The target is an addiction module antidote protein of the HigA family, from bacteria.

Target sequence: MRKTAKRRPPVHPGEILREEFMKGRDLSAYALSKGLGVPAPRVNDLINEKRGLSPDTARRLAAYFGNSVEFWMGLQADYEIELERDKCSDEELHAIVNAPSG

Starting nanobody (VHH), numbered sequentially along the chain: EVQLVESGGGLVQPGGSLRLSCAASGFPVSTNNVGWFRQAPGQEREFVALIYKSRGVTDYEDSAKGRFTISRDNAKNTVYLQMNSLKPEDTGVYFCAAQKPGSVVRRDFAYWGQGTQVTVSS

Structure prediction before any mutation:
């Protein structure tokens, strides 16, 4: 994609968890960690955007909130893709030769 | 008063496309989670797609992934559902729905439109 006028900060999965799944329910990080069966630091680091969302945590979140693992892993994948866009220049990418036909 | 009015339904052949619109009044679409549900005759209403107020993040039912796109236009206070590659099993009444602010349970949808008919048939 080549939208360039203004670019929003990448969406961290922890922001979505905090803002859309916890805040409206008055759900604390401690209560969530107990519900997921994981240590409280894992949840705290995630919602403070210090840690990425692992497949293990995504599976537990999907079970707990009743949505899909693909939703959570999709958020993490999108976040990583957006971060990577800032690291690799267009010039470097254009220099990469397409794979040979198999 | 909160109102949701759907439009854009109709009859289309398999493989075709439709764009549904949900015009909202009584609240800004940017401040509430808004979604689409559908109901075939004799079936329970099923979730199709949701756009969250936060960052415009979207979620889809498995059968809609890759074919449907939910979006919103804050200036028109409208949420859209672009439906491509339509199949006969997509036939049903499509409802726009919005969550109550501050709901504590599972994204409860308290506001519903009257629905728009989508029929996919040769």

All structures and outcomes described here are computed, and none rests on a binding measurement.

The first variant carries V105Y in the binder's CDR3, where the valine only grazes target R25. Against the starting design, which serves as the baseline, the swap is predicted to leave the nanobody a much poorer binder. No reliable pose emerges, so the tyrosine's contacts are unknown. One possibility is that this part of the loop has no room for a large ring.

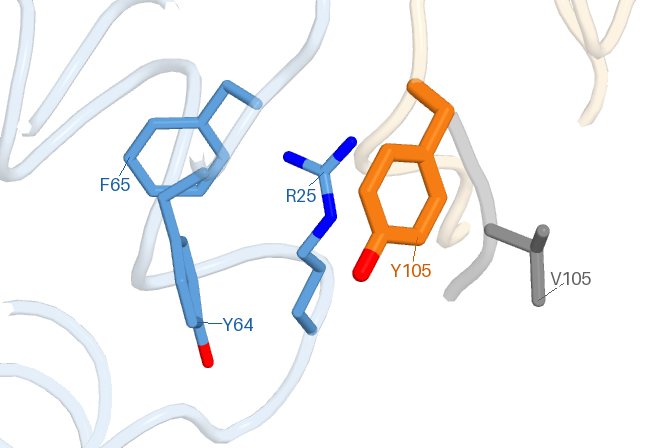
V105Y, with the variant laid onto the earlier design's pose, showing the old side chain in gray, the new one in orange and target R25, Y64 and F65 in blue. Throughout, dashed lines are the polar contacts of just the one model drawn; some don't hold up in repeat predictions, and the text doesn't count them.

In CDR2, K53Y replaces a lysine that forms a salt bridge with target E20. The variant's predicted affinity is far lower than the baseline's. It cannot be placed on the target with confidence, but a neutral tyrosine has no charge to pair with the glutamate, and losing that pairing is a likely cost.

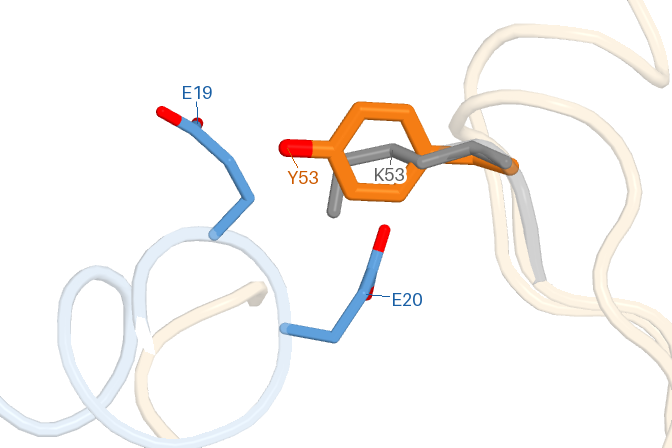
K53Y beside target E19 and E20, with the variant laid onto the earlier design's pose.

V105G removes the CDR3 valine side chain that brushes target R25. Computed affinity following the swap turns out higher, and V105G is carried forward in the baseline. The glycine makes only faint contact with target F21, too little to explain the gain. Taken with the tyrosine result, this suggests that the loop sits better with less bulk or more backbone freedom at position 105.

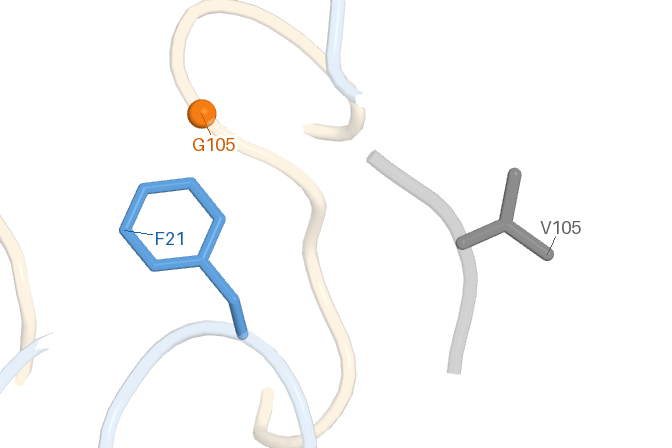
V105G near target F21, with the old binder laid onto the new pose.

S54Y alters a CDR2 serine that rests against target E20 and hydrogen-bonds to it through both backbone and side chain. Modelled binding comes out about equal to the baseline's, and the serine stays. The tyrosine keeps the backbone bond, hydrogen-bonds to target E15 and lies across E15, I16, E19 and E20. Next to it, binder R55 gains contact with target I16 and leaves the like-charged R8, but loses its bond to the P9 backbone and its packing against E15. The gains and losses appear to cancel.

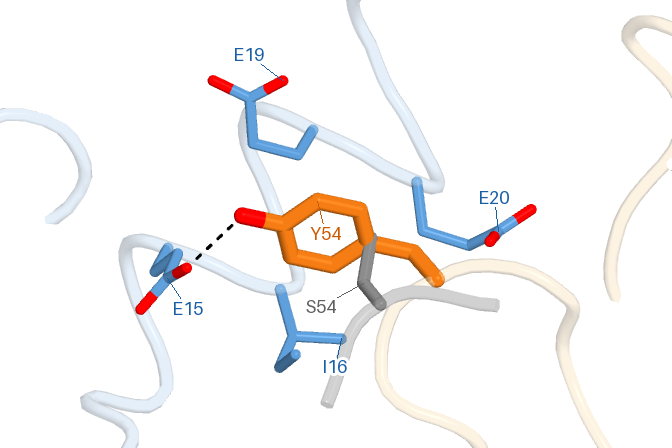
S54Y with target E15, I16, E19 and E20.

G102R puts an arginine in place of a CDR3 glycine that lightly touches target G24 and R25. The prediction is that the nanobody may well bind just as before, and the swap is not kept. The arginine forms a salt bridge with target D26. Such a pair may yield little once the cost of shedding water and ordering a long side chain is paid.

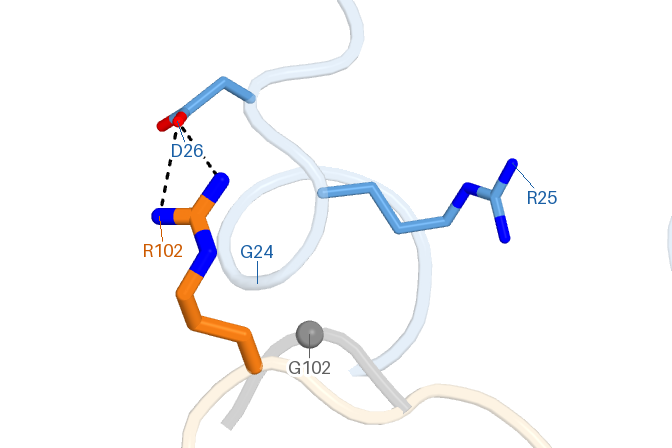
G102R with target G24, R25 and D26.

R55F replaces a CDR2 arginine that forms a salt bridge with target E15, hydrogen-bonds to the P9 backbone and lies against V11 and E15, close to the positive R8. Against the baseline, the swap is predicted to make a far poorer binder. No dependable pose is found. Phenylalanine can supply neither polar interaction, which probably outweighs any relief of repulsion from target R8.

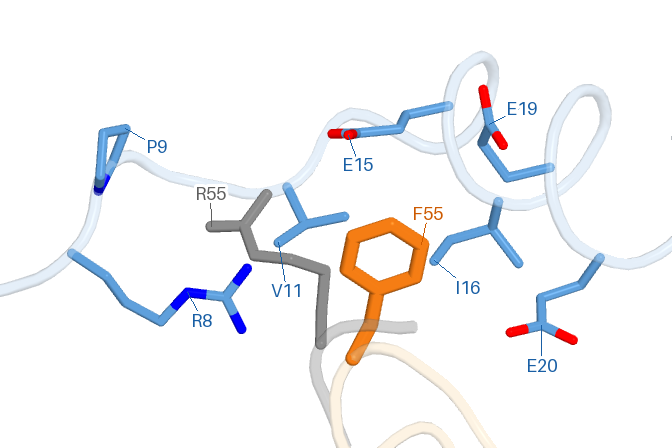
R55F with target R8, P9, V11, E15, I16, E19 and E20.

K53R exchanges the CDR2 lysine paired with target E20 for another positive residue. Relative to the baseline, this variant's computed affinity is much lower. The arginine only skims target E19 and E20, and the salt bridge is gone. Binder N33, in CDR1, also loses its hydrogen bond to E20, and binder S54 no longer packs against that glutamate. Charge alone seems insufficient: lysine's compact tip may fit among these neighbours where the broad guanidinium group does not.

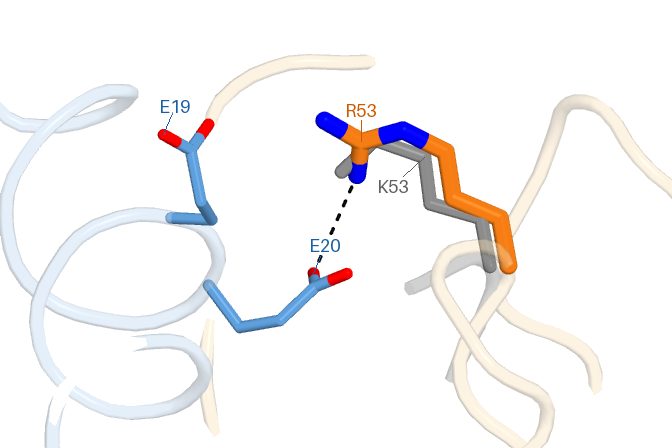
K53R with target E19 and E20.

S54M substitutes methionine for the CDR2 serine that hydrogen-bonds to target E20. Predicted affinity after the swap turns out far below the baseline's. The complex is too uncertain for contacts to be assigned. Size alone is an unlikely cause, since tyrosine is tolerated in this same baseline. Serine and tyrosine each offer a hydroxyl to a target glutamate, however, and methionine has none to give.

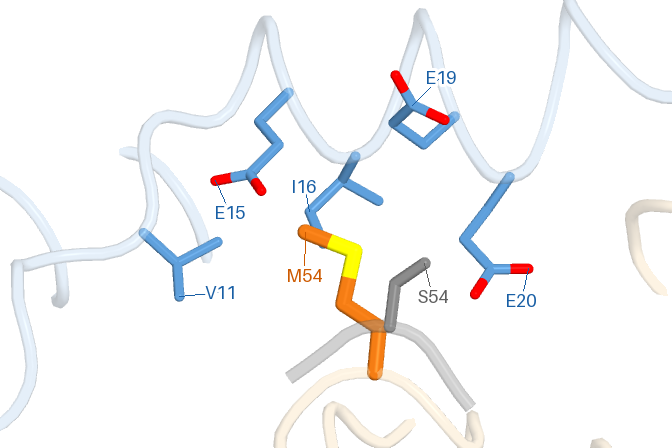
S54M with target V11, E15, I16, E19 and E20.

R55Y places tyrosine at the CDR2 position where arginine engages target P9, V11 and E15. With this swap, modelled binding comes out much weaker than for the baseline. As with phenylalanine, no trustworthy pose results. A hydroxyl on the ring apparently cannot stand in for arginine's charge and flexible reach.

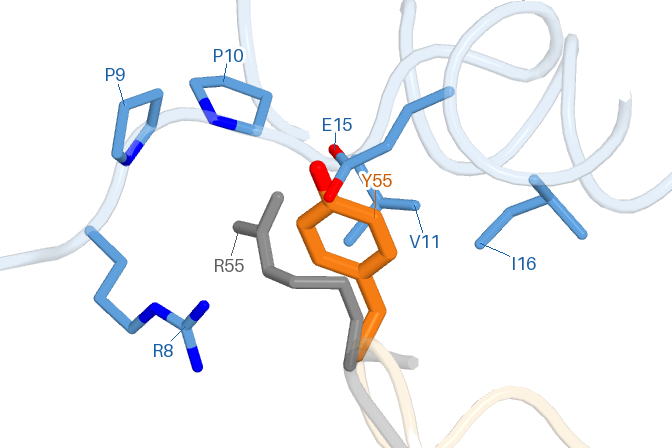
R55Y with target R8, P9, P10, V11, E15 and I16, the variant laid onto the earlier design's pose.

G102A adds a methyl group to the CDR3 glycine that skirts target G24 and R25. The nanobody may well bind as it did before, according to the prediction, so the glycine remains. The alanine has only a marginal contact with target G24. Since neither a small side chain nor a long charged one makes a clear difference, position 102 appears to be a tolerant site at the rim.

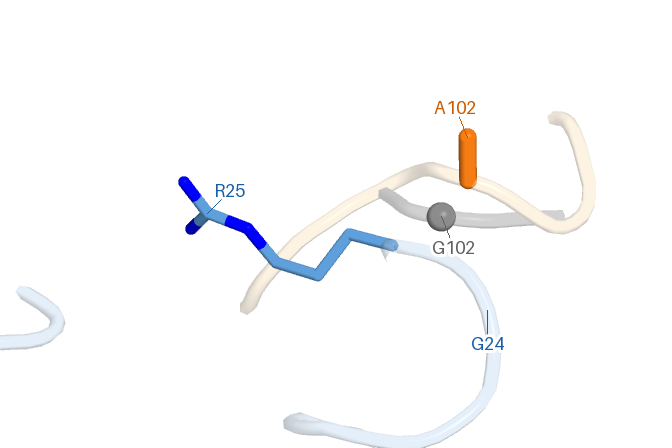
G102A with target G24 and R25.

R106T shortens and neutralizes a CDR3 residue that lightly touches the target loop of G66, N67 and S68. The swap is predicted to leave the nanobody a poorer binder than the baseline. The threonine sits against target F21 instead. That contact seems not to replace what the longer arginine offers near the loop, although the arginine's slight contacts make this a tentative reading.

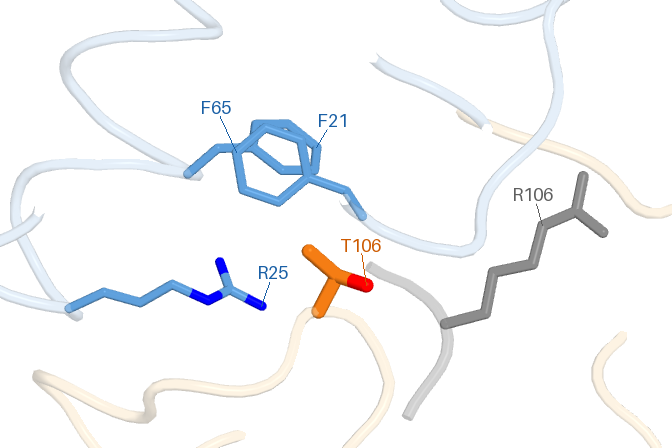
R106T with target F21, R25 and F65, the old binder laid onto the new pose.

S103G strips the side chain from a CDR3 serine in glancing contact with target E20. The variant's predicted affinity is far higher than the baseline's, and S103G joins V105G in the new baseline. The glycine still only grazes E20, and the one added feature is that binder R107 lies near the like-charged target R25, so the contacts do not explain the gain. Glycines on both sides of binder V104 may let the loop adopt a more favorable backbone shape.

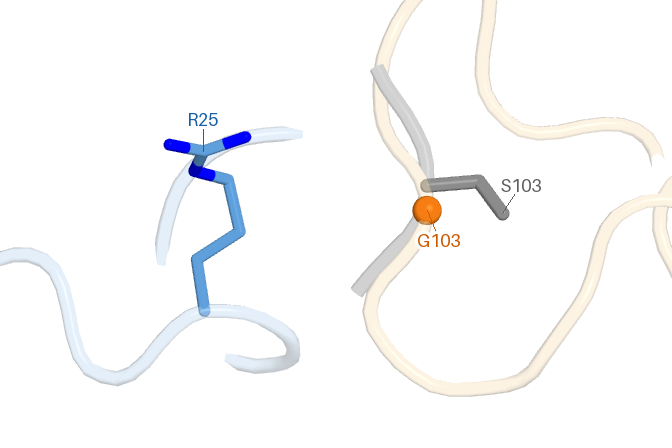
S103G with target R25.

R55M puts a flexible, uncharged side chain in place of the CDR2 arginine, which now lies against target R8, V11 and E15 while keeping its E15 salt bridge and P9 backbone bond. Computed affinity following the swap turns out much lower. The methionine contacts target V11, E15, I16, E19 and E20 and makes a backbone hydrogen bond to E20. Binder G102, R106 and R107 gain hydrogen bonds to target R25, G66 and Y64, respectively. Yet target E20 loses its hydrogen bond with binder N33, its salt bridge with K53 and its packing with S54. The arginine's polar contacts may hold CDR2 in register, a role that none of its uncharged replacements appears to fill.

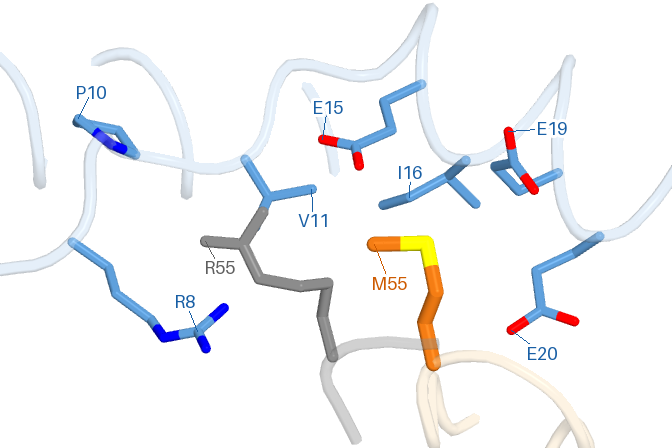
R55M with target R8, P10, V11, E15, I16, E19 and E20.

R107K keeps the positive charge of the CDR3 residue that sits near target R25. Modelled binding comes out about level with the baseline, which retains the arginine. The lysine has no persistent contact with the target. Removing the close approach of like charges brings no clear benefit, suggesting that it costs little.

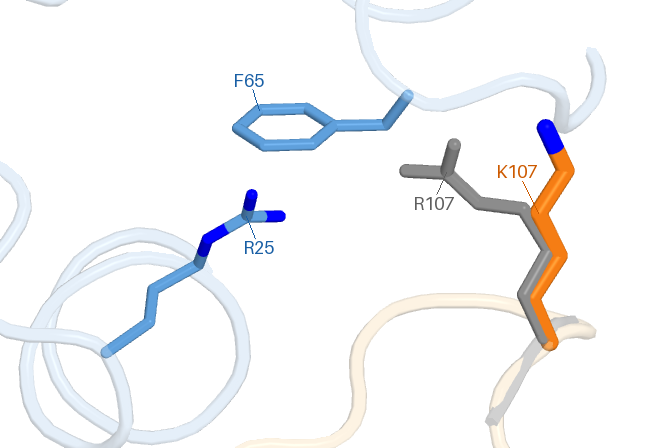
R107K with target R25 and F65.

S54Y is now made in the baseline carrying both glycine swaps, again replacing the serine that packs against and hydrogen-bonds to target E20. Here the prediction is that the nanobody may well bind less avidly. The tyrosine makes the same contacts as earlier with target E15, I16, E19 and E20. Binder R55 again gains target I16 while giving up its P9 bond and E15 packing. In CDR3, G105 gains a backbone bond with target F65 and R106 a hydrogen bond to target S68, but V104 comes away from target F21. That last loss may be why a previously neutral swap is now unfavorable.

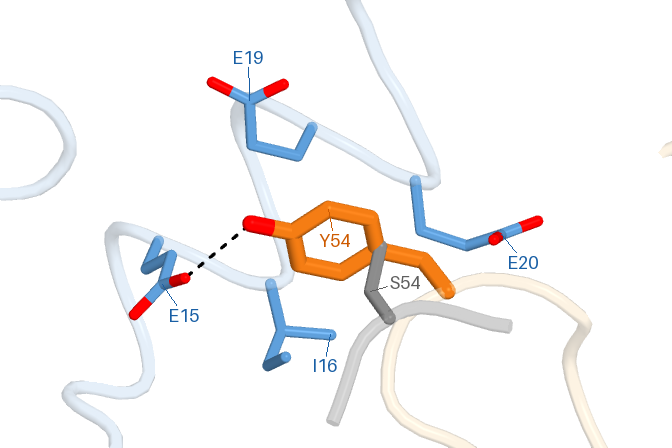
S54Y alongside target E15, I16, E19 and E20.

R106K substitutes lysine for the CDR3 arginine, which in this baseline rests against target N67. The swap is predicted to leave a much poorer binder. The lysine merely brushes target G66, and binder R55 loses its packing against target R8. Together with the threonine result, this points to a need for arginine's length or flat guanidinium group, beyond positive charge alone.

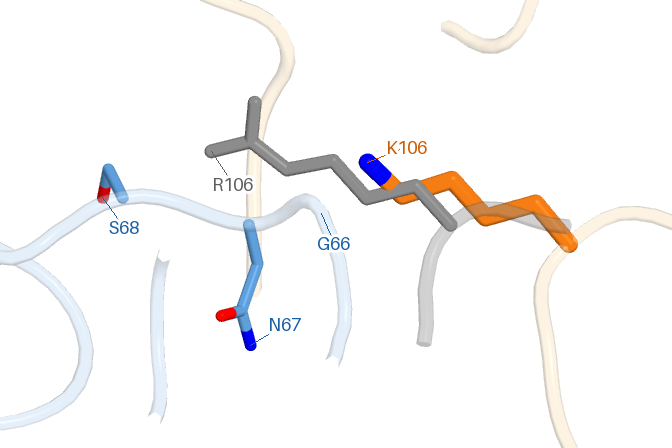
R106K with target G66, N67 and S68.

T58M lengthens a CDR2 residue that scarcely reaches target F71. The variant's computed affinity is similar to the baseline's, and the threonine is kept. The methionine's contact with F71 is just as slight. This side chain probably points away from the target, while its binder neighbours V57 and D59 do the packing against F71.

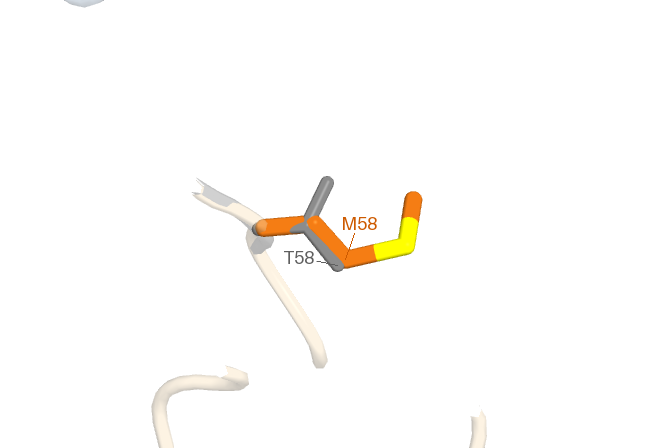
T58M, with no target residue close enough to be drawn.

R106D reverses the charge of the CDR3 arginine that lies against target N67. Predicted affinity after the swap turns out far lower than the baseline's. The aspartate holds no stable contact with the target, binder V104 loses its packing against target F21, and binder R107 is no longer near target R25. Like threonine and lysine, aspartate seems unable to reproduce arginine's fit against the target loop, and here the neighbouring CDR3 residues appear to shift as well.

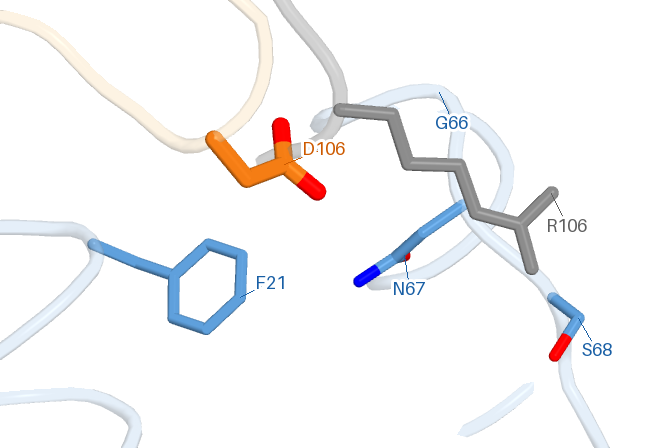
R106D with target F21, G66, N67 and S68.

The best design overall carries S103G and V105G. It is predicted to bind far better than the starting nanobody, and its interface is modelled with confidence.

Final sequence: EVQLVESGGGLVQPGGSLRLSCAASGFPVSTNNVGWFRQAPGQEREFVALIYKSRGVTDYEDSAKGRFTISRDNAKNTVYLQMNSLKPEDTGVYFCAAQKPGGVGRRDFAYWGQGTQVTVSS

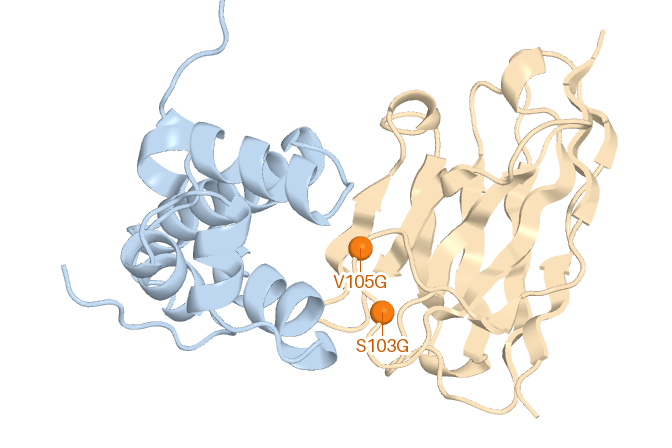
The whole final complex, with the target in pale blue, the binder in pale orange and the positions changed from the start, S103G and V105G, as orange spheres.

The predictions favor a binder that meets the target's helical glutamates, E15 and E20, with closely fitted polar groups. Binder N33, K53 and S54 converge on target E20. Position 53 calls for lysine, with even arginine faring badly, and serine is the most dependable choice at 54. Position 55 calls for arginine, which pairs with target E15 and bonds to the P9 backbone. Beside this polar cluster, binder Y52, V57 and D59 cover the hydrophobic surface formed by target I16, F21, F71 and L75, although no variant tests these positions or N33.

In CDR3, the predictions favor glycine at 103 and 105, flanking a V104 that lies against target F21 and R25, and arginine at 106 against target N67. Binder positions 58, 102 and 107 accept the swaps tried without clear gain. The changes to avoid are aromatic residues at 53, 55 or 105, methionine at 54 or 55, and replacement of K53 or R106 even by a residue of the same charge. Added contacts are a poor guide to predicted affinity on this target, where both gains come from removing side chains while the CDR2 network stays intact.